# Fitting a minibinder to a YjcQ family protein

This site on the YjcQ family protein from Holdemanella poses a mixed chemical problem. Its helices display hydrophobic side chains among lysines, an arginine and a glutamate, so a binder has to cover greasy surface without leaving polar groups buried and unpaired. Every structure and binding effect described here is computed rather than measured.

Target sequence: MAKDDYDVVVFKILLYYYAIFKGTILFNETEFKRAIKYDSFADGYLERVLKLMSEENLIDEVYVSKAWGNQYMMLNDLSDIEITAEGIHYLKENSGMENVKKYLLDHVEMISTLINIVSL

Starting minibinder, 79 residues in four helices: MSYKEKMLLFLQKTKEIYKNGEDQTFIYSAAQQIFFADPNLSEEQKAFAQELATQLIMAPEEELEEVIEIIDKIIAANQ

Structure prediction before any mutation:
């Protein structure tokens, strides 16, 4: 699985919590971890990203402690986290993701192929 | 409903959201209903749908007409 750069991970985290803020979805840990490609992360990476995002005031309700060999551990639940107004502005002003038009055009054949392959 | 049929339905629903001026985060709700709620889909199928939904949610308002045209081409190519 290809790993996303830090900026892309931040963008995906903000987008997920923004959808929660808008009331269009409820927090689901399995869906959250899928959205950010959690399985591609080294141990403790998510906690480090969340810590930095909280320090930049992009999200609230992140309580971490440094333990066990420079690893960070969250003391509270992922469902407690909330996007801030600054996080919303960051999301709307930054392009951590590919432009949708370019994504679709670059992937037209792959989208069609994946649809047919995965249907098997 | 096959994965292909689900994907075409999802893309049609996305176009409706764009055309009606609805909140684009409803695209994620559509993905939940069409893909994530189906226990017969693999994690690969759900992950692809989720990445596509992420991209479609972020479509800038000034690009919606062009994105709709691309979606139409994808739908036409798969019918």
């Amino acid at each position: 699985m290809a790993k996303d750069d830090y900026d892309v991970v931040v963008f995906k985290i903000l987008l997920y919590y923004y959808a929660i803020f808008k009331g269009t979805i409820l927090f689901n840990e399995t869906e959250f971890k899928r959205a950010i490609k959690y399985d591609s992360f080294a141990d403790g990476y998510l906690e480090r990203v969340l810590k930095l995002m909280s320090e930049e005031n992009l999200i609230d309700e992140v309580y971490v402690s440094k333990a066990w060999g420079n690893q960070y551990m969250m003391l509270n639940d992922l469902s407690d986290i909330e996007i801030t107004a600054e996080g919303i502005h960051y999301l709307k002003e930054n392009s951590g993701m590919e432009n949708v038009k370019k994504y679709l055009l670059d992937h037209v054949e792959m989208i069609s192929t994946l649809i047919n392959i995965v249907s098997l | 409903m096959s994965y292909k049929e689900k994907m075409l339905l999802f893309l049609q629903k996305t176009k409706e959201i764009y055309k009606n001026g609805e909140d684009q985060t409803f695209i994620y709700s559509a993905a939940q209903q069409i893909f994530f709620a189906d226990p017969n889909l693999s994690e690969e199928q759900k992950a692809f749908a989720q990445e596509l939904a992420t991209q479609l949610i972020m479509a800038p308002e000034e690009e919606l007409e062009e994105v709709i045209e691309i979606i139409d081409k994808i739908i036409a190519a798969n019918q």

## Step 1: Arginine in place of Lys46

Binder Lys46, in helix 3, rests against target Arg34, bringing like charges together. With arginine there, predicted affinity is essentially unchanged, and lysine stays. Arginine meets the same target side chain and presumably preserves both the packing and the repulsion.

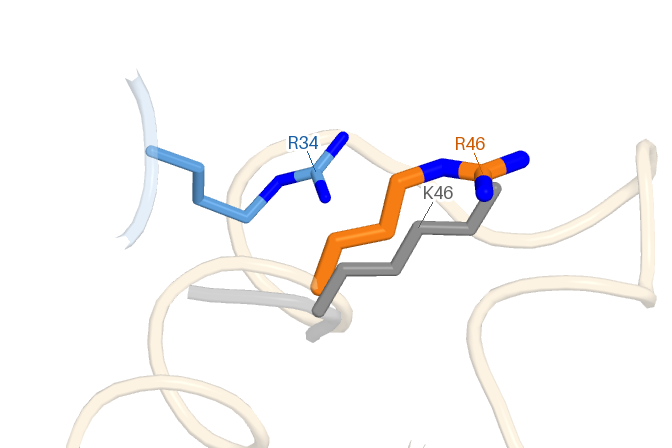
Arginine (orange) in place of binder Lys46 (gray), with target Arg34 (blue). In every panel, a dashed line is a polar contact in that particular model; only those that persist from model to model count as bonds in the text.

## Step 2: Glutamate in place of Lys46

This substitution reverses the charge facing target Arg34. Predicted affinity decreases sharply, so it is dropped. Glutamate hardly reaches the arginine, the binder shifts, and binder Glu43 loses its salt bridge to that residue. Packing may matter more here than complementary charge.

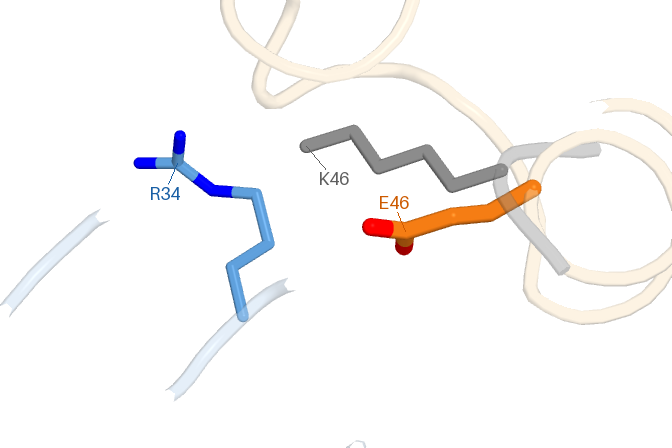
Glutamate in place of Lys46 near target Arg34, with the old binder laid onto the new pose.

## Step 3: Proline in place of Glu51, aspartate in place of Glu63

Binder Glu51, in helix 3, forms a salt bridge with target Lys12, while Glu63 in binder helix 4 grazes target Asn99 and Lys101. The pair is expected to hurt badly and is discarded. No reliable bound arrangement emerges. Proline could disrupt the helix as well as remove the salt bridge, but its effect is not isolated.

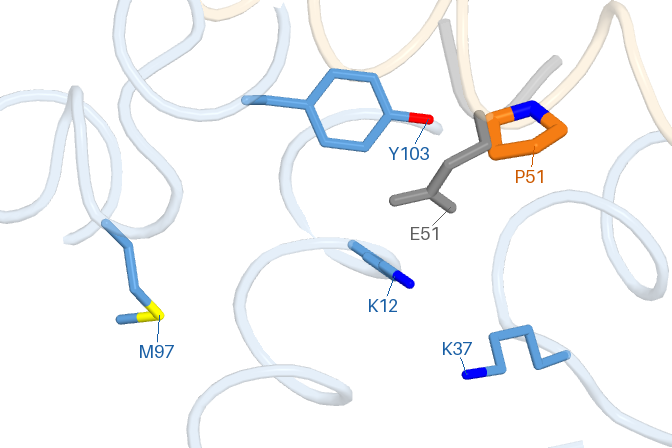
Proline in place of Glu51, with target Lys12, Lys37, Met97 and Tyr103.

## Step 4: Arginine in place of Ser29

Binder Ser29, in helix 2, only brushes the target loop at Thr24 and Ile25. Predicted affinity increases, and Arg29 enters the working design. It lies against target Thr24 and hydrogen-bonds to the backbone of Gly23 and Thr24. Its length probably brings donors to carbonyls that serine cannot reach.

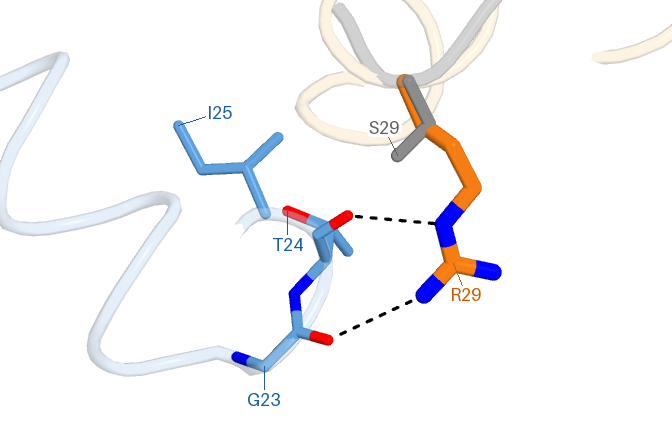
Arginine in place of Ser29, with target Gly23, Thr24 and Ile25.

## Step 5: Leucine in place of Val67

Binder Val67, in helix 4, sits against target Val100. The substitution is expected to hurt, so valine stays. Leucine gives up that contact and only skims target Leu104, suggesting that its shape fits less well in these surroundings.

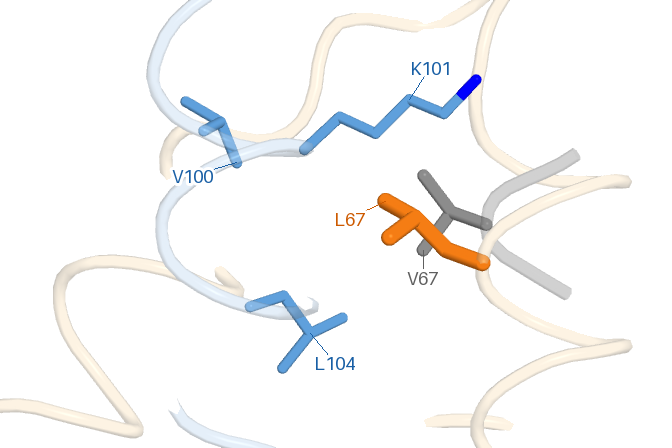
Leucine in place of Val67, with target Val100, Lys101 and Leu104.

## Step 6: Glutamate in place of Gln50

Binder Gln50, in helix 3, touches target Arg34 and Ala35, hydrogen-bonding to that arginine and the backbone of target Glu31. Predicted affinity decreases, and glutamine is retained. Glutamate keeps the packing but loses the hydrogen bonds, although binder Glu51 gains a salt bridge to target Lys37. A likely cause is that a carboxylate cannot donate to a backbone carbonyl as an amide can.

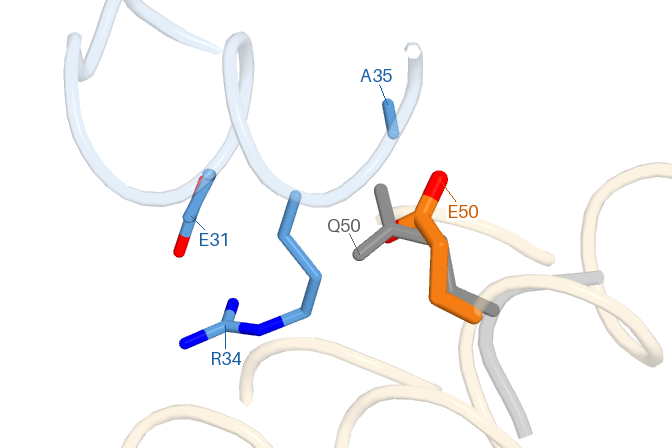
Glutamate in place of Gln50, with target Glu31, Arg34 and Ala35.

## Step 7: Glutamine in place of Glu63, leucine in place of Val67

In binder helix 4, Glu63 now has no consistent partner, and Val67 touches target Val100. Predicted affinity holds about level, and neither substitution is kept. Leucine this time contacts target Val100 and Lys101, while glutamine grazes those residues and Glu98. Since leucine alone is unfavorable, its neighbor one turn away may help accommodate it.

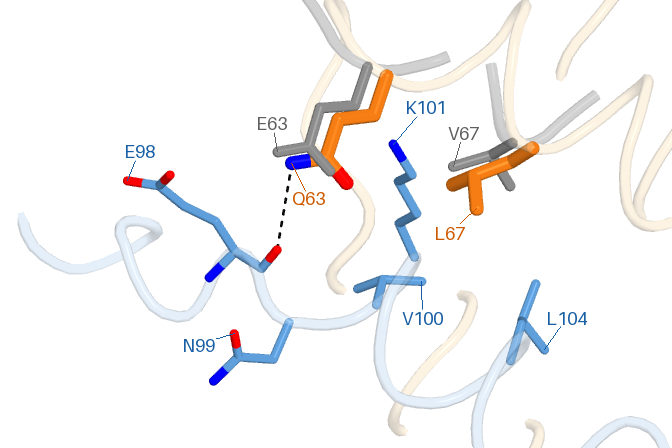
Leucine in place of Val67 and glutamine in place of Glu63, with target Glu98, Asn99, Val100, Lys101 and Leu104.

## Step 8: Tyrosine in place of Lys46

Binder Lys46 still leans on target Arg34. Tyrosine is expected to help and joins the working design. It covers target Arg34 and Ala35 and hydrogen-bonds to the latter's backbone, while binder Asp23 and Thr25 gain packing against target Lys22. A neutral ring plausibly offers the arginine a broad surface without repulsion.

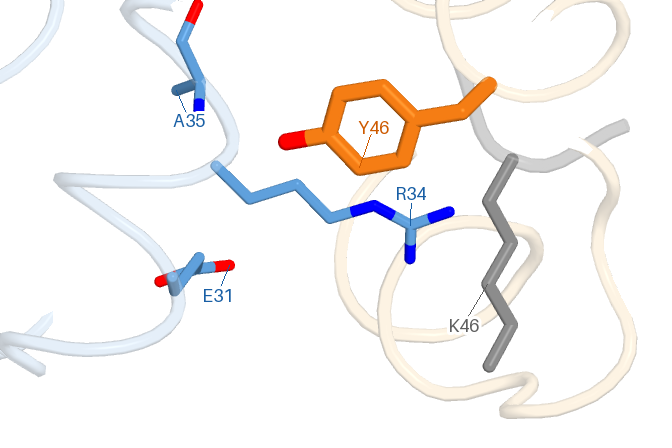
Tyrosine in place of Lys46, with target Glu31, Arg34 and Ala35.

## Step 9: Methionine in place of Leu41

Binder Leu41, in the loop before helix 3, makes a backbone hydrogen bond to target Arg34. Predicted affinity decreases steeply, so leucine remains. The bond survives; elsewhere, binder Met58 loses target Lys92 and binder Lys4 gains a hydrogen bond to target Asn116. These contacts do not explain so large a loss.

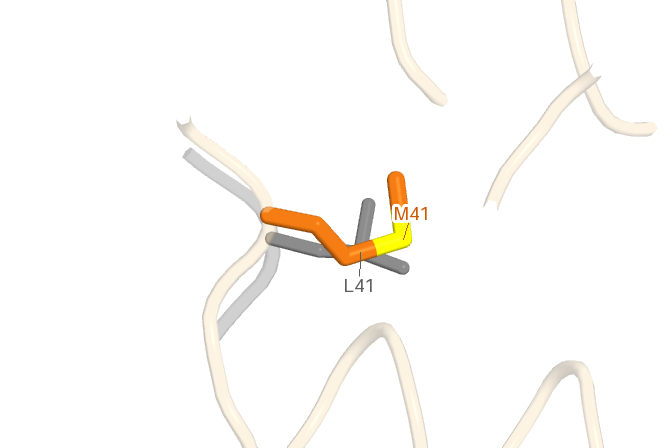
Methionine in place of Leu41, with no target residue close enough to be drawn.

## Step 10: Isoleucine in place of Thr54, threonine in place of Asn78

Binder Thr54, in helix 3, contacts target Phe11 and Leu15. Binder Asn78, in helix 4, touches target Ser112 and Ile115 and hydrogen-bonds to the serine. Predicted affinity increases, and both substitutions are carried forward.

Isoleucine keeps the same partners, while threonine retains only target Ile115. Binder Gln50 and Lys4 gain hydrogen bonds to target Lys12 and Asn116, respectively. Replacing a hydroxyl with hydrocarbon probably suits the greasy patch facing position 54, but neither substitution can be credited alone.

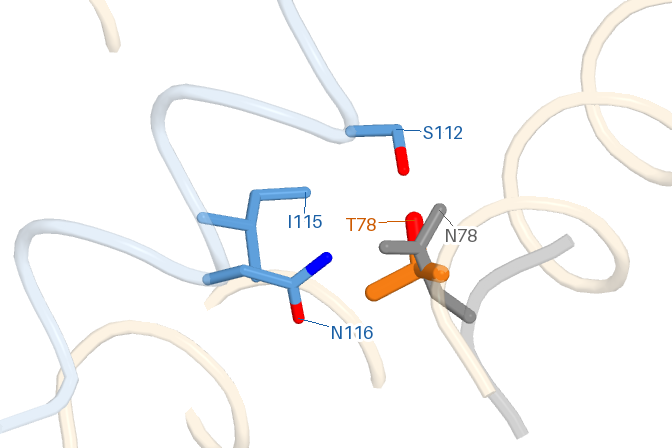
Threonine in place of Asn78, with target Ser112, Ile115 and Asn116.

## Step 11: Valine in place of Tyr46

Binder Tyr46 spans target Arg34 and Ala35. Valine is expected to hurt greatly and is not adopted. It reaches only the arginine, losing both packing and the hydrogen bond at the alanine, and binder Gln50 loses its bond to target Lys12. Removing the positive charge thus seems insufficient without tyrosine's reach.

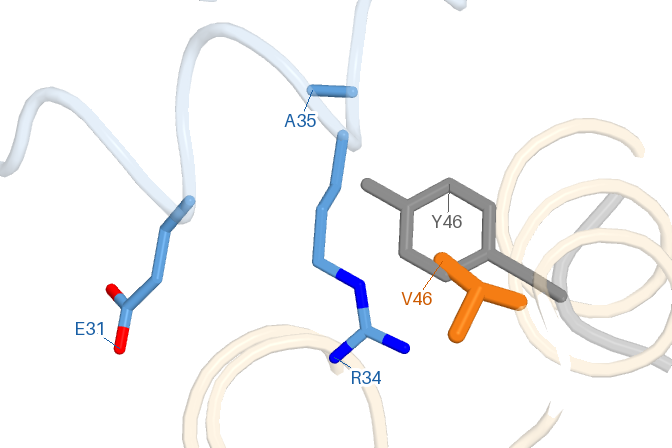
Valine in place of Tyr46, with target Glu31, Arg34 and Ala35.

## Step 12: Tyrosine in place of Phe26

Binder Phe26, in helix 2, rests on target Thr24. Predicted affinity scarcely moves, and phenylalanine stays. Tyrosine makes the same contact, and its hydroxyl apparently finds nothing useful to do.

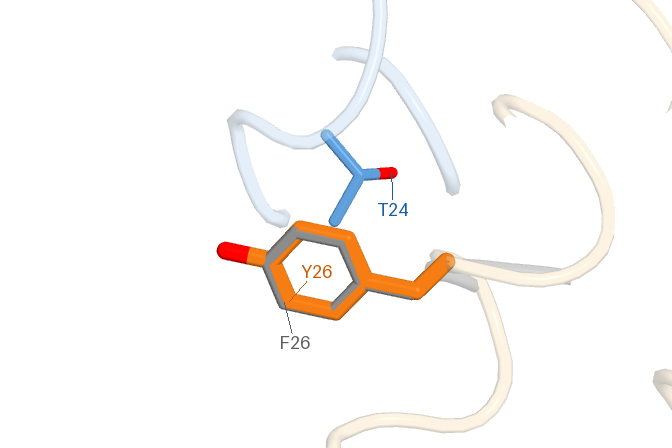
Tyrosine in place of Phe26, with target Thr24.

## Step 13: Glutamate in place of Leu41, methionine in place of Glu51

Binder Leu41 has its backbone bond to target Arg34, and binder Glu51 now lies against target Tyr103. Predicted affinity decreases, so both substitutions are dropped. The backbone bond persists, but methionine finds no stable partner and binder Gln50 loses target Lys12. Those lost contacts may contribute, though the two substitutions cannot be separated.

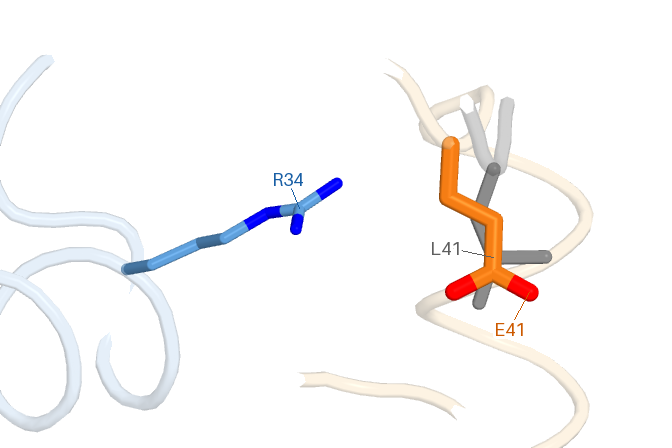
Glutamate in place of Leu41, with target Arg34.

## Step 14: Histidine in place of Arg29, proline in place of Tyr46

Binder Arg29 and Tyr46 hydrogen-bond to the target backbone at Thr24 and Ala35, respectively. The pair is expected to hurt and is set aside. Histidine only grazes target Thr24 and Ile25, and proline touches just Arg34. Both side chains seem too short to keep those bonds, and proline may strain the helix, but each one's share is unknown.

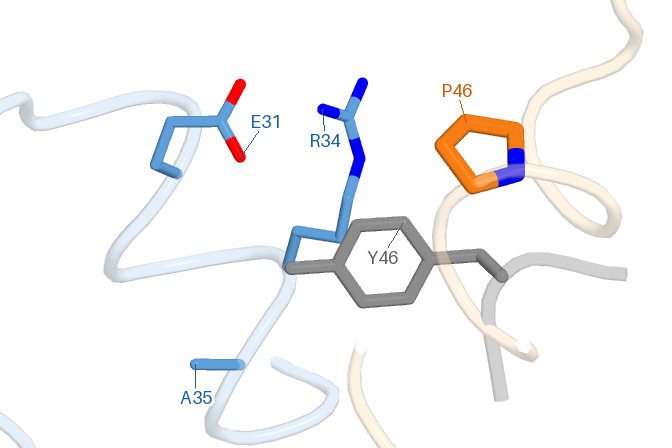
Proline in place of Tyr46, with target Glu31, Arg34 and Ala35.

## Step 15: Asparagine in place of Met58

Binder Met58, at the end of helix 3, nestles among target Phe11, Leu91, Lys92 and Ser95. Predicted affinity decreases, and methionine is kept. Asparagine holds only the serine, probably being too short and polar to fill this largely nonpolar space.

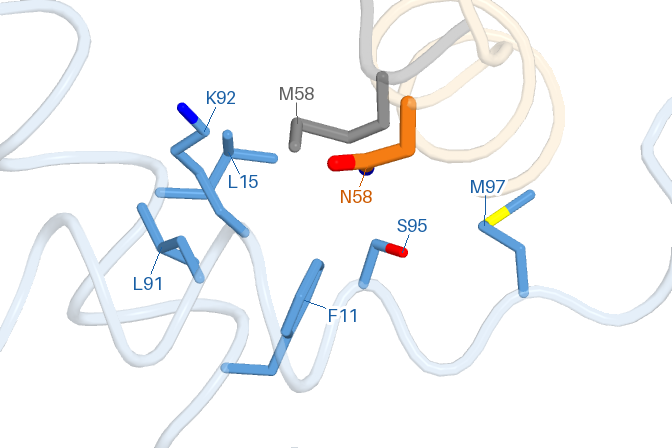
Asparagine in place of Met58, with target Phe11, Leu15, Leu91, Lys92, Ser95 and Met97.

## Step 16: Valine in place of Leu56

Binder Leu56, in helix 3, makes marginal contact with target Leu104. The substitution is expected to make little difference, and the working design stands. Valine has no lasting target contact, which suggests that this position contributes little to the interface.

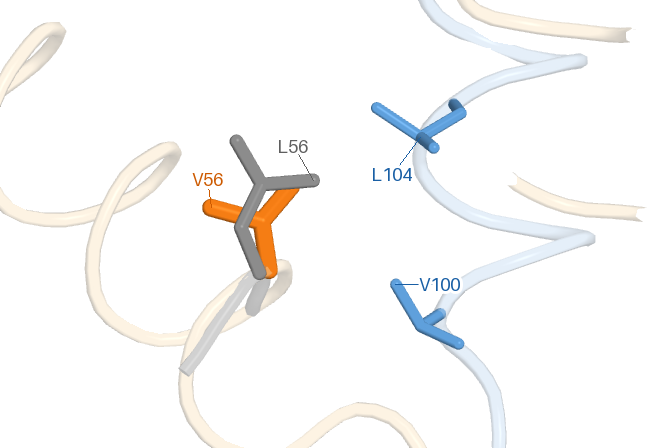
Valine in place of Leu56, with target Val100 and Leu104.

## What this target wants from a binder

The best design carries Arg29, Tyr46, Ile54 and Thr78. Its predicted affinity is far above that of the start, and its interface is modelled with confidence.

Final sequence: MSYKEKMLLFLQKTKEIYKNGEDQTFIYRAAQQIFFADPNLSEEQYAFAQELAIQLIMAPEEELEEVIEIIDKIIAATQ

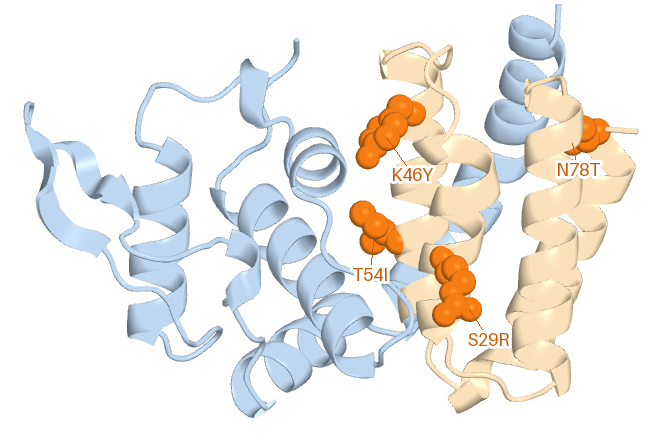
The final complex, with the target pale blue, the binder pale orange and side chains that differ from the start as orange spheres.

The predictions favor hydrophobic side chains at binder positions 54, 57 and 58, over target Phe11 and Leu15, although Ile54 is tested only together with Thr78. Binder Met7, Phe48, Ile70 and Ile74 extend the nonpolar contact across the target's C-terminal region, but are never varied.

Around that surface, they favor long side chains that hydrogen-bond to the target backbone: arginine at binder position 29, tyrosine at 46 and glutamine at 50. Binder Leu41 is best retained, for reasons the contacts leave open, while positions 26 and 56 tolerate the conservative substitutions tried.

In the binder, the predictions disfavor glutamate at 46 or 50 despite the target's nearby positive charge, valine at 46, a short polar residue at 58, and leucine alone at 67. Both paired substitutions that put proline into helix 3 are also expected to hurt.